User: A histidine sits on a strand of my target, a thioredoxin domain-containing protein from the virilis group of fruit flies. How does this minibinder meet it?

Target, possibly one domain of the protein: MPTVRTVSGFNKRLEAAKNKVVVLDFYARNSKPCQDIDQLVQTLEYKYASKAIIIKVNVDKFDELVDEYRVRSMPTFVFLKCNHNVAKIIGADEHKLTRMMAEMCETE

Starting binder: SEEQLLESLRFVLANPLLGDRDSADSLRREVDKMEDPEKKREAERLIERLERRVEAKERAEAANQ

Structure prediction before any mutation:
Amino acid sequence: MPTVRTVSGFNKRLEAAKNKVVVLDFYARNSKPCQDIDQLVQTLEYKYASKAIIIKVNVDKFDELVDEYRVRSMPTFVFLKCNHNVAKIIGADEHKLTRMMAEMCETE
Amino acid sequence: SEEQLLESLRFVLANPLLGDRDSADSLRREVDKMEDPEKKREAERLIERLERRVEAKERAEAANQ
Repeated sequence: MPTVRTVSGFNKRLEAAKNKVVVLDFYARNSKPCQDIDQLVQTLEYKYASKAIIIKVNVDKFDELVDEYRVRSMPTFVFLKCNHNVAKIIGADEHKLTRMMAEMCETE
Repeated sequence: SEEQLLESLRFVLANPLLGDRDSADSLRREVDKMEDPEKKREAERLIERLERRVEAKERAEAANQ
């Protein structure tokens, strides 16, 4: 899954998402919790590819979105619907992430 | 667009798992910017409901601490 490195690239990804759920995965390269949850993130991306887009944000290299979404620790997952912030998961909480993806992608 | 903002508000309210202080604050800022008066009135009703949900969640969390 691609990592966004500029505001322009982020906005382009948002435009391409249309009605899909957008998940912003804020991560740091040397974070053990981020590394531990990464396989689940890849699995969820594959499982929900028709309903969701996961955008990875490396906070060590691209920090403009950190203040906008009030991200204070890594990982943090911010959920967008129609480009609006609708939910946040703080930390590598696999059960909460799995449940949130199901709730947002499997509801009509 | 302002119709998309209404759709987002309705989506959040339809699912009790969604909505937190940061999302409510962000949506409130968008509602305050709305220009169409009929859509704005509807959005204000929806965001007030979301803000009440968030307040209730925060009150419940405080009671557990």

Reply: That is the target's His84, met by binder Leu5 and Ser8 from the first helix and Leu27 from the second. In the loop between them, binder Gly19 makes a backbone hydrogen bond with target Val86, while Leu17 and Leu18 lie against the target helix carrying Met100 and Met104. All structures and outcomes here are computed, with nothing measured.

User: If the first trial's F11M+S23P variant were made, would it lose grip on the target?

Reply: No, its predicted grip stays about the same. In the first helix, Met11 keeps phenylalanine's contact with target Lys81 but trades Met104 for Val86. In the second, Pro23 touches target Asn85 and Val86, as serine does, and adds Ala87 and Lys88. Binder Leu17 loses target Met100, so gains and losses may cancel. Neither mutation is kept.

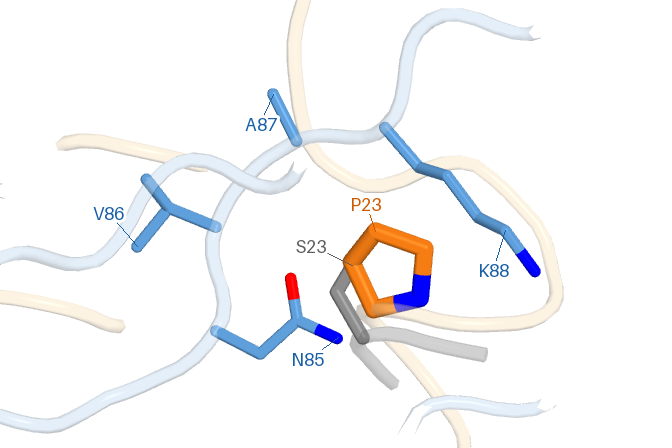
S23P beside target Asn85, Val86, Ala87 and Lys88, with the old side chain gray, the new one orange and target residues blue. The close-ups each come from a single predicted structure, whose polar contacts are dashed; the text follows the consensus of the predictions, so the two can differ.

User: Can you tell me whether L18F damages the interface?

Reply: No, it is predicted to benefit binding greatly. Leucine at this loop position touches target Met100 and Met104; phenylalanine keeps both and also reaches Val86, Ala87 and Glu103. The broad ring probably fills the largely nonpolar space between strand and helix better, and flexible methionines accommodate aromatic rings well. This becomes the running best.

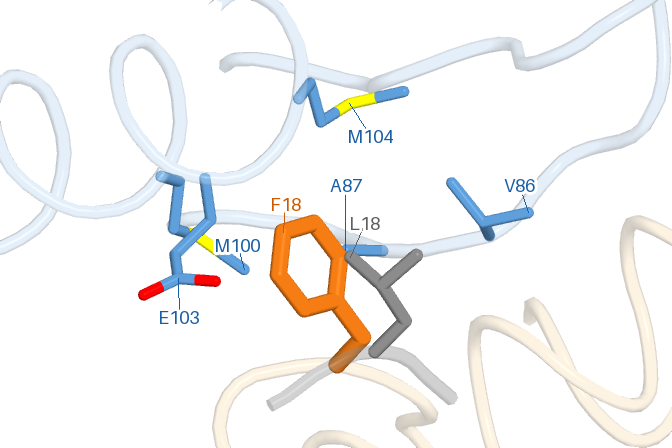
L18F with target Val86, Ala87, Met100, Glu103 and Met104.

User: Is the binder worse after L5S+V12L than the running best?

Reply: Yes, it is predicted to bind far worse. In the first helix, Leu5 normally rests against target His84 and Val12 against target Val86, but the variant has no reliable placement. Serine removes nonpolar surface and leucine may crowd the strand; either or both could be responsible.

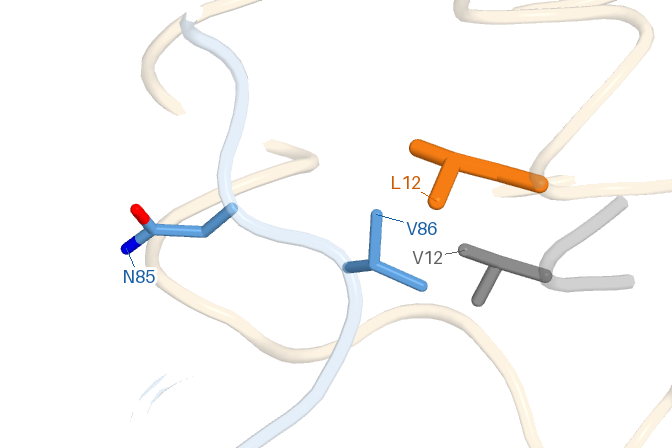
V12L near target Asn85 and Val86.

User: Would S23V outcompete the running best for the target?

Reply: No, it would plausibly lose by a wide margin. Valine keeps serine's contacts with target Asn85 and Val86 and adds Ala87. However, binder Phe18 loses Ala87, Asp20 loses its hydrogen bond to the backbone of target Lys88, and Asp22 no longer leans on target Arg70. The branched side chain may nudge its neighbors out of position.

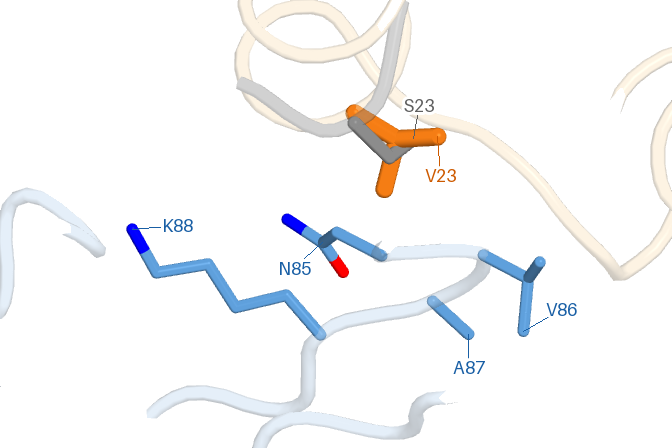
S23V with target Asn85, Val86, Ala87 and Lys88.

User: If L5H were made, would the binder lose grip?

Reply: Yes, its predicted grip loosens sharply. Leucine's nonpolar contact with target His84 becomes a hydrogen bond, and binder Phe18 and Asp22 lose their packing with target Ala87 and Lys88, respectively. A hydrogen bond has to compete with water, and this one apparently cannot replace leucine's cover over the ring.

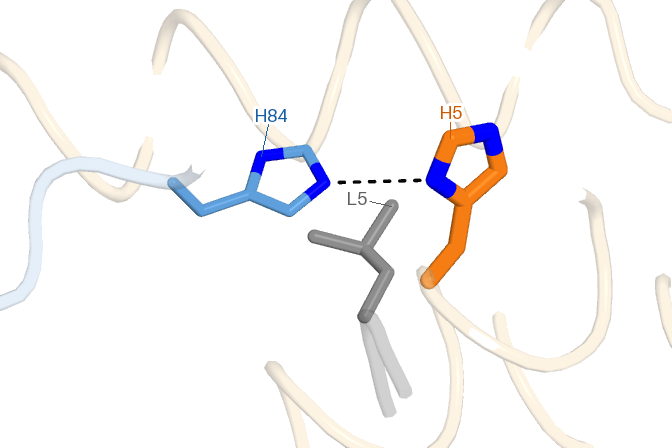
L5H beside target His84.

User: Does S8V+E30H damage the interface?

Reply: No, it likely benefits binding. In the first helix, Val8 gives up serine's hydrogen bond to the backbone of target Lys81, but nestles against Lys81, Cys82 and His84. In the second, Glu30 only grazes target His84, whereas His30 settles against it. Fuller enclosure of that ring may explain the gain, though neither mutation can be credited alone. Both join L18F in the running best.

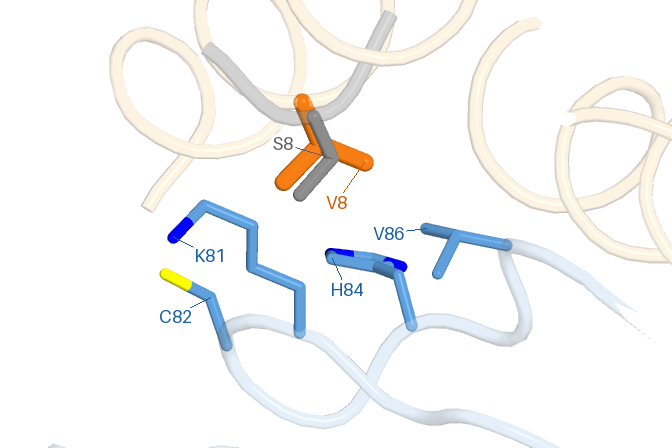
S8V with target Lys81, Cys82, His84 and Val86.

User: Is the binder worse after G19M?

Reply: Yes, predicted binding is far worse. The loop's backbone hydrogen bond with target Val86 disappears, and methionine finds no lasting contact. Glycine can adopt backbone angles and close approaches that other residues cannot, which this bond probably requires.

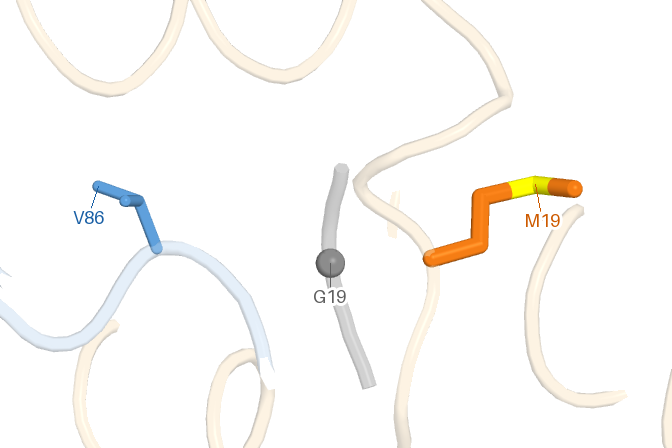
G19M near target Val86.

User: Would L5Q outcompete the running best?

Reply: No, plausibly it would lose. Glutamine still lies against target His84, so the contacts alone don't explain the drop. As with histidine here, a polar side chain seems a poorer partner for the ring than leucine.

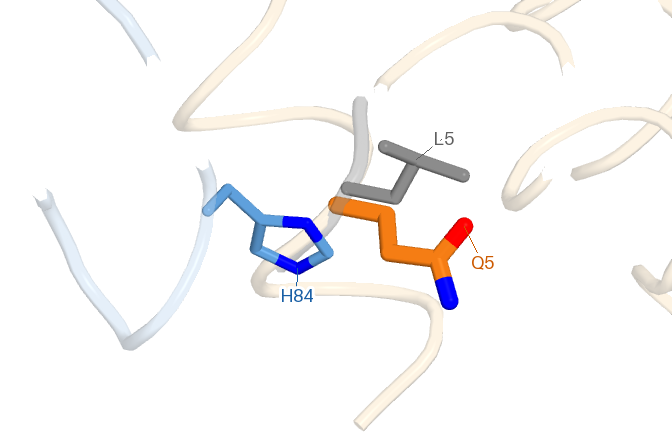
L5Q beside target His84.

User: Would an S23L variant lose grip on the target?

Reply: Yes, its grip is expected to loosen greatly, and its position on the target becomes uncertain. Serine sits against target Asn85 and Val86, where leucine probably lacks room. Proline's earlier showing, albeit in a pair, suggests that shape matters more than keeping the hydroxyl.

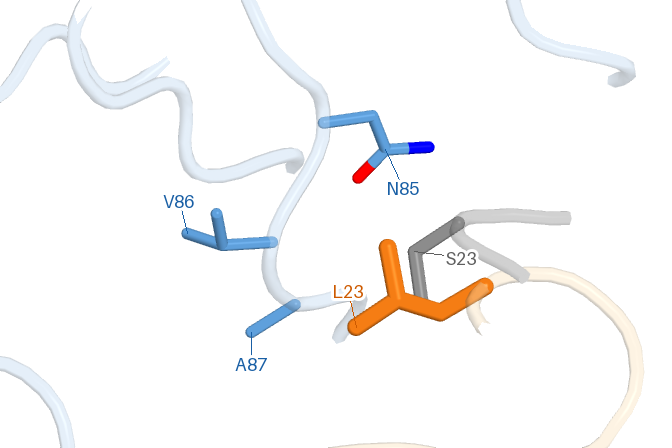
S23L with target Asn85, Val86 and Ala87.

User: Can you tell me whether F18V harms the interface?

Reply: Yes, binding likely suffers badly. Valine touches target Val86 and Met104 but loses the ring's contacts with Met100 and Glu103. It is still nonpolar, but seems too short to fill the space beside the target helix.

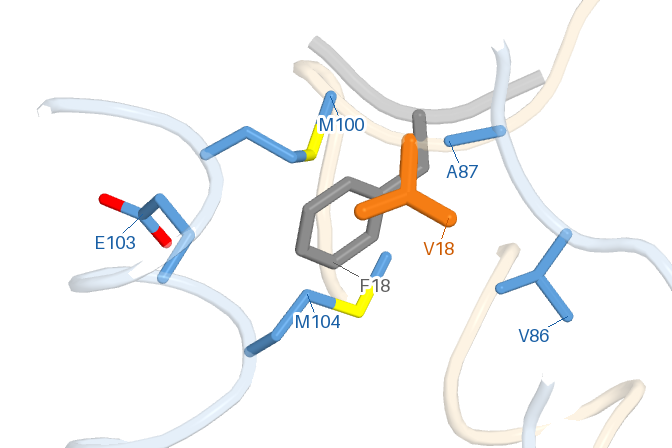
F18V with target Val86, Ala87, Met100, Glu103 and Met104.

User: Is the binder worse after H30F than the running best?

Reply: No, it is predicted to bind about the same. Phenylalanine meets target His84 as histidine does, suggesting that the ring nitrogens at position 30 are dispensable. Binder Asp20 loses its hydrogen bond to the backbone of target Lys88 at no evident net cost. His30 stays.

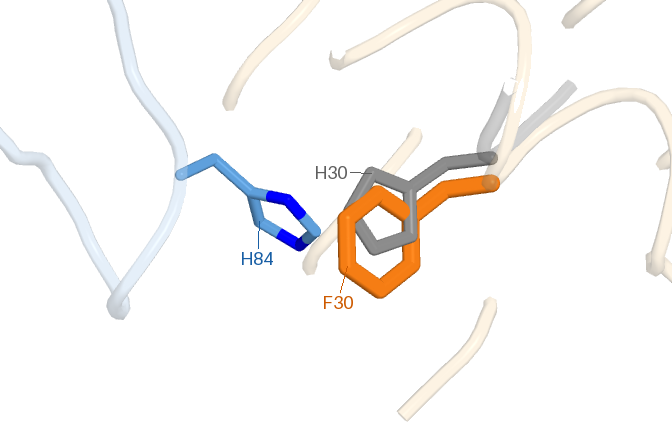
H30F beside target His84.

User: Would Q4L+S26P outcompete the running best?

Reply: No, it would be expected to lose. Gln4 in the first helix only brushes target Cys82, and Ser26 in the second only brushes Asn85; neither replacement holds a contact. Binder Asp25 loses its salt bridge with target Arg70, and Asp20 its bond to the Lys88 backbone. Proline may distort the second helix, though this pair doesn't isolate its effect.

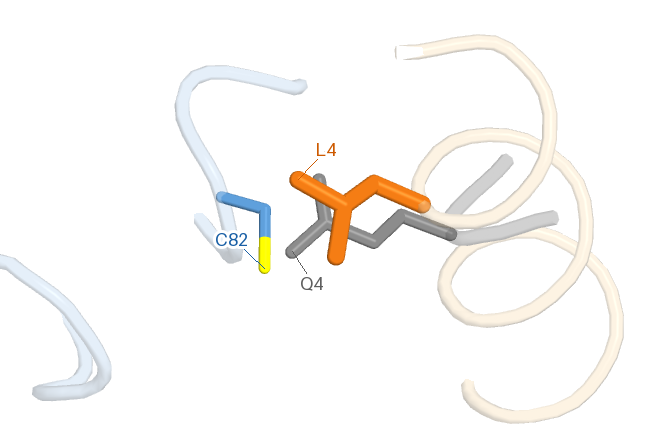
Q4L near target Cys82.

User: If H30Y were made, would the binder lose grip?

Reply: No, its modelled grip is about unchanged. Tyrosine takes over the contact with target His84, and its hydroxyl gains no new partner. The running best keeps His30.

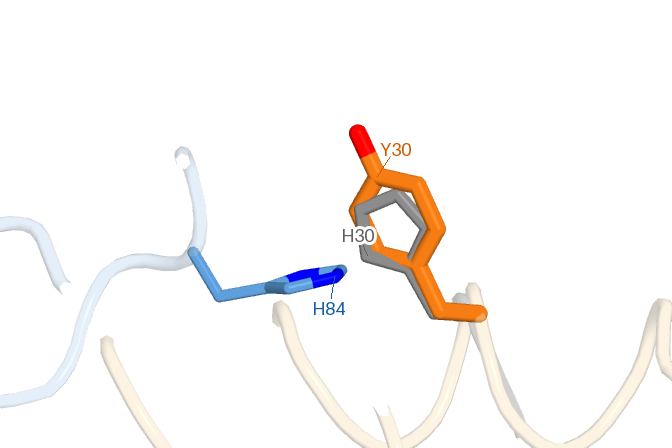
H30Y beside target His84.

User: Does L17Q+F18I damage the interface?

Reply: Yes, binding likely suffers. Leu17 spans target Arg99, Met100 and Glu103, while glutamine keeps only Glu103. Ile18 touches target Val86 and Met104 but misses Met100 and Glu103. Both loop positions thus let go of Met100, a plausible cause that cannot be assigned to just one mutation.

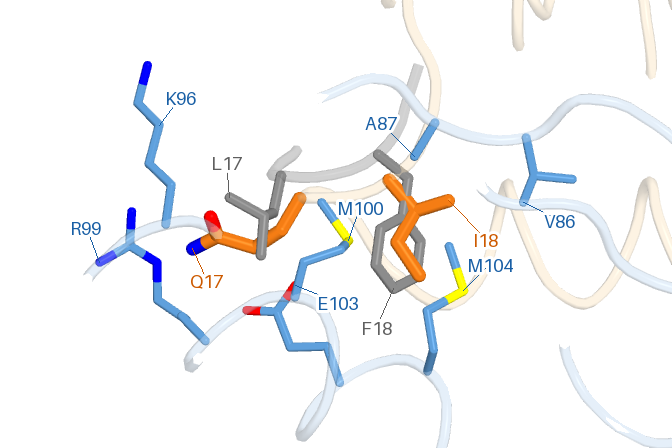
L17Q+F18I with target Val86, Ala87, Lys96, Arg99, Met100, Glu103 and Met104.

User: Is the binder worse after F18V+S23D?

Reply: Yes, it is predicted to bind far worse, with no dependable binding geometry. F18V already carries a heavy penalty alone, probably from uncovering the target helix. Aspartate would put a charge where serine meets target Asn85 and Val86, but its own cost is unknown.

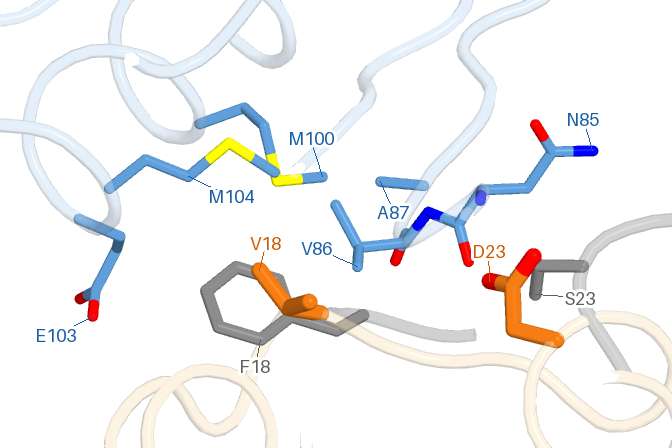
F18V+S23D with target Asn85, Val86, Ala87, Met100, Glu103 and Met104.

User: Would S23Y outcompete the running best?

Reply: No, it would plausibly lose heavily. No convincing complex emerges once tyrosine replaces the serine against target Asn85 and Val86. Together with valine and leucine, this points to little room at position 23.

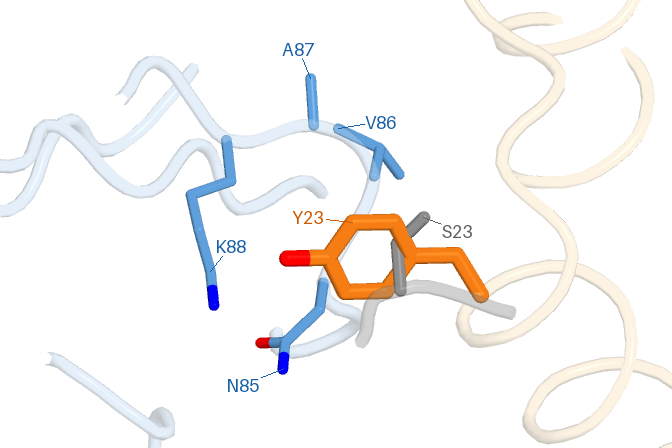
S23Y with target Asn85, Val86, Ala87 and Lys88.

User: Would an H30V variant lose grip on the target?

Reply: No, its predicted grip stays much the same. Valine also reaches target His84, so position 30 apparently needs no ring at all. With no gain, His30 remains.

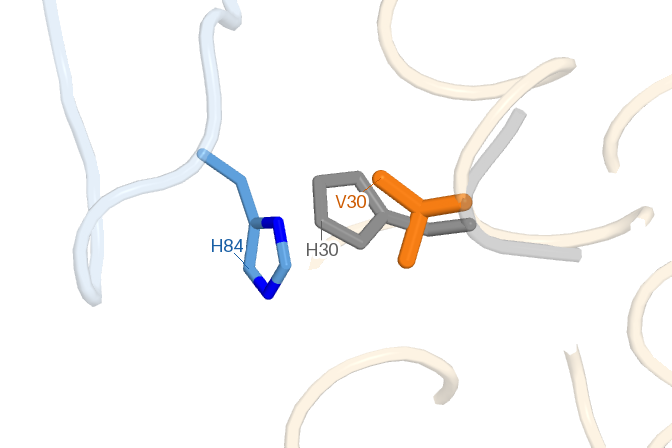
H30V beside target His84.

User: Can you tell me whether Q4G damages the interface?

Reply: No, binding likely holds at about the same level. Glycine removes a marginal contact with target Cys82, while binder Phe18 regains target Ala87. The glutamine side chain seems to contribute little, and the running best is unchanged.

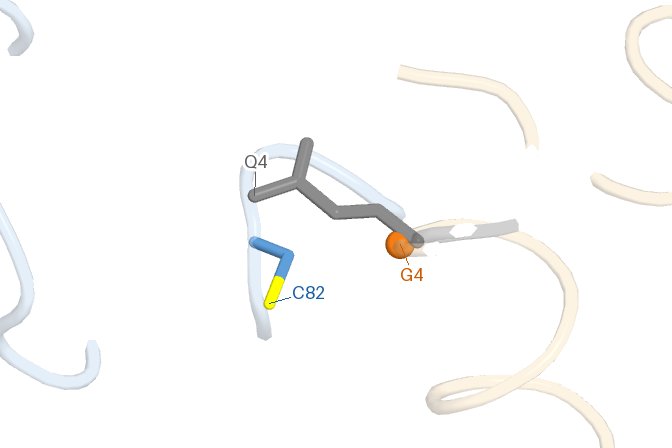
Q4G near target Cys82.

User: Is the binder worse after V12W+D25F?

Reply: Yes, predicted binding is far worse, and the binder cannot be placed with confidence. Tryptophan is much bulkier than the valine resting against target Val86. In the second helix, phenylalanine cannot make Asp25's salt bridge with target Arg70. Crowding, the lost charge or both could be responsible.

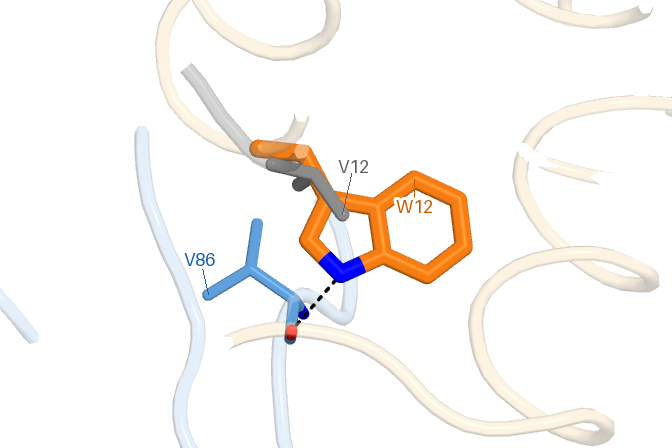
V12W near target Val86.

User: Which design comes out best overall?

Reply: The one carrying S8V+L18F+E30H, which has a confidently modelled interface and is predicted to bind far better than the start.

Its sequence: SEEQLLEVLRFVLANPLFGDRDSADSLRRHVDKMEDPEKKREAERLIERLERRVEAKERAEAANQ

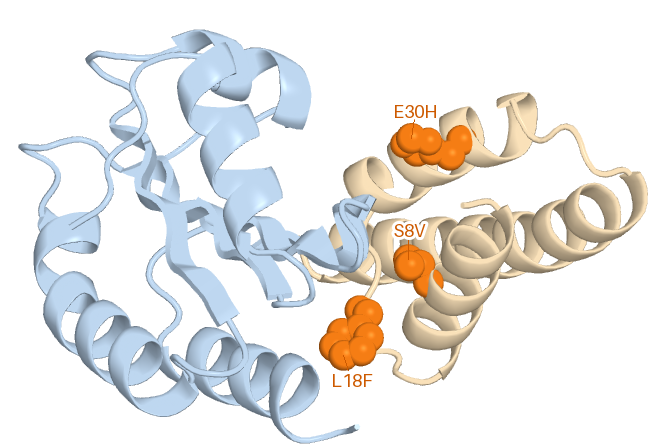
The final complex, with the target pale blue, the binder pale orange and side chains that differ from the start as orange spheres.

User: What does this target want from a binder?

Reply: The predictions favor a large aromatic side chain at binder position 18, against target Met100, Glu103 and Met104. Phenylalanine does best among those tried, with Leu17 helping to cover Met100. Next to it, they favor Gly19, whose backbone bonds to target Val86, and a compact residue such as serine at 23.

Around target His84, they favor leucine at binder position 5 and the pairing of Val8 with His30. Position 30 accepts phenylalanine, tyrosine or valine about equally, and position 4 can do without a side chain. The best design also keeps Val12 against target Val86, and Asp22 and Asp25 near the target's positive Arg70 and Lys88, though no trial isolates their value.

The predictions argue against polar residues at 5, a smaller side chain at 18, replacing Gly19, and branched or bulky residues at 23. Enlarging Val12, removing Asp25's charge and putting proline at 26 also warrant caution, although each appears only as part of a pair.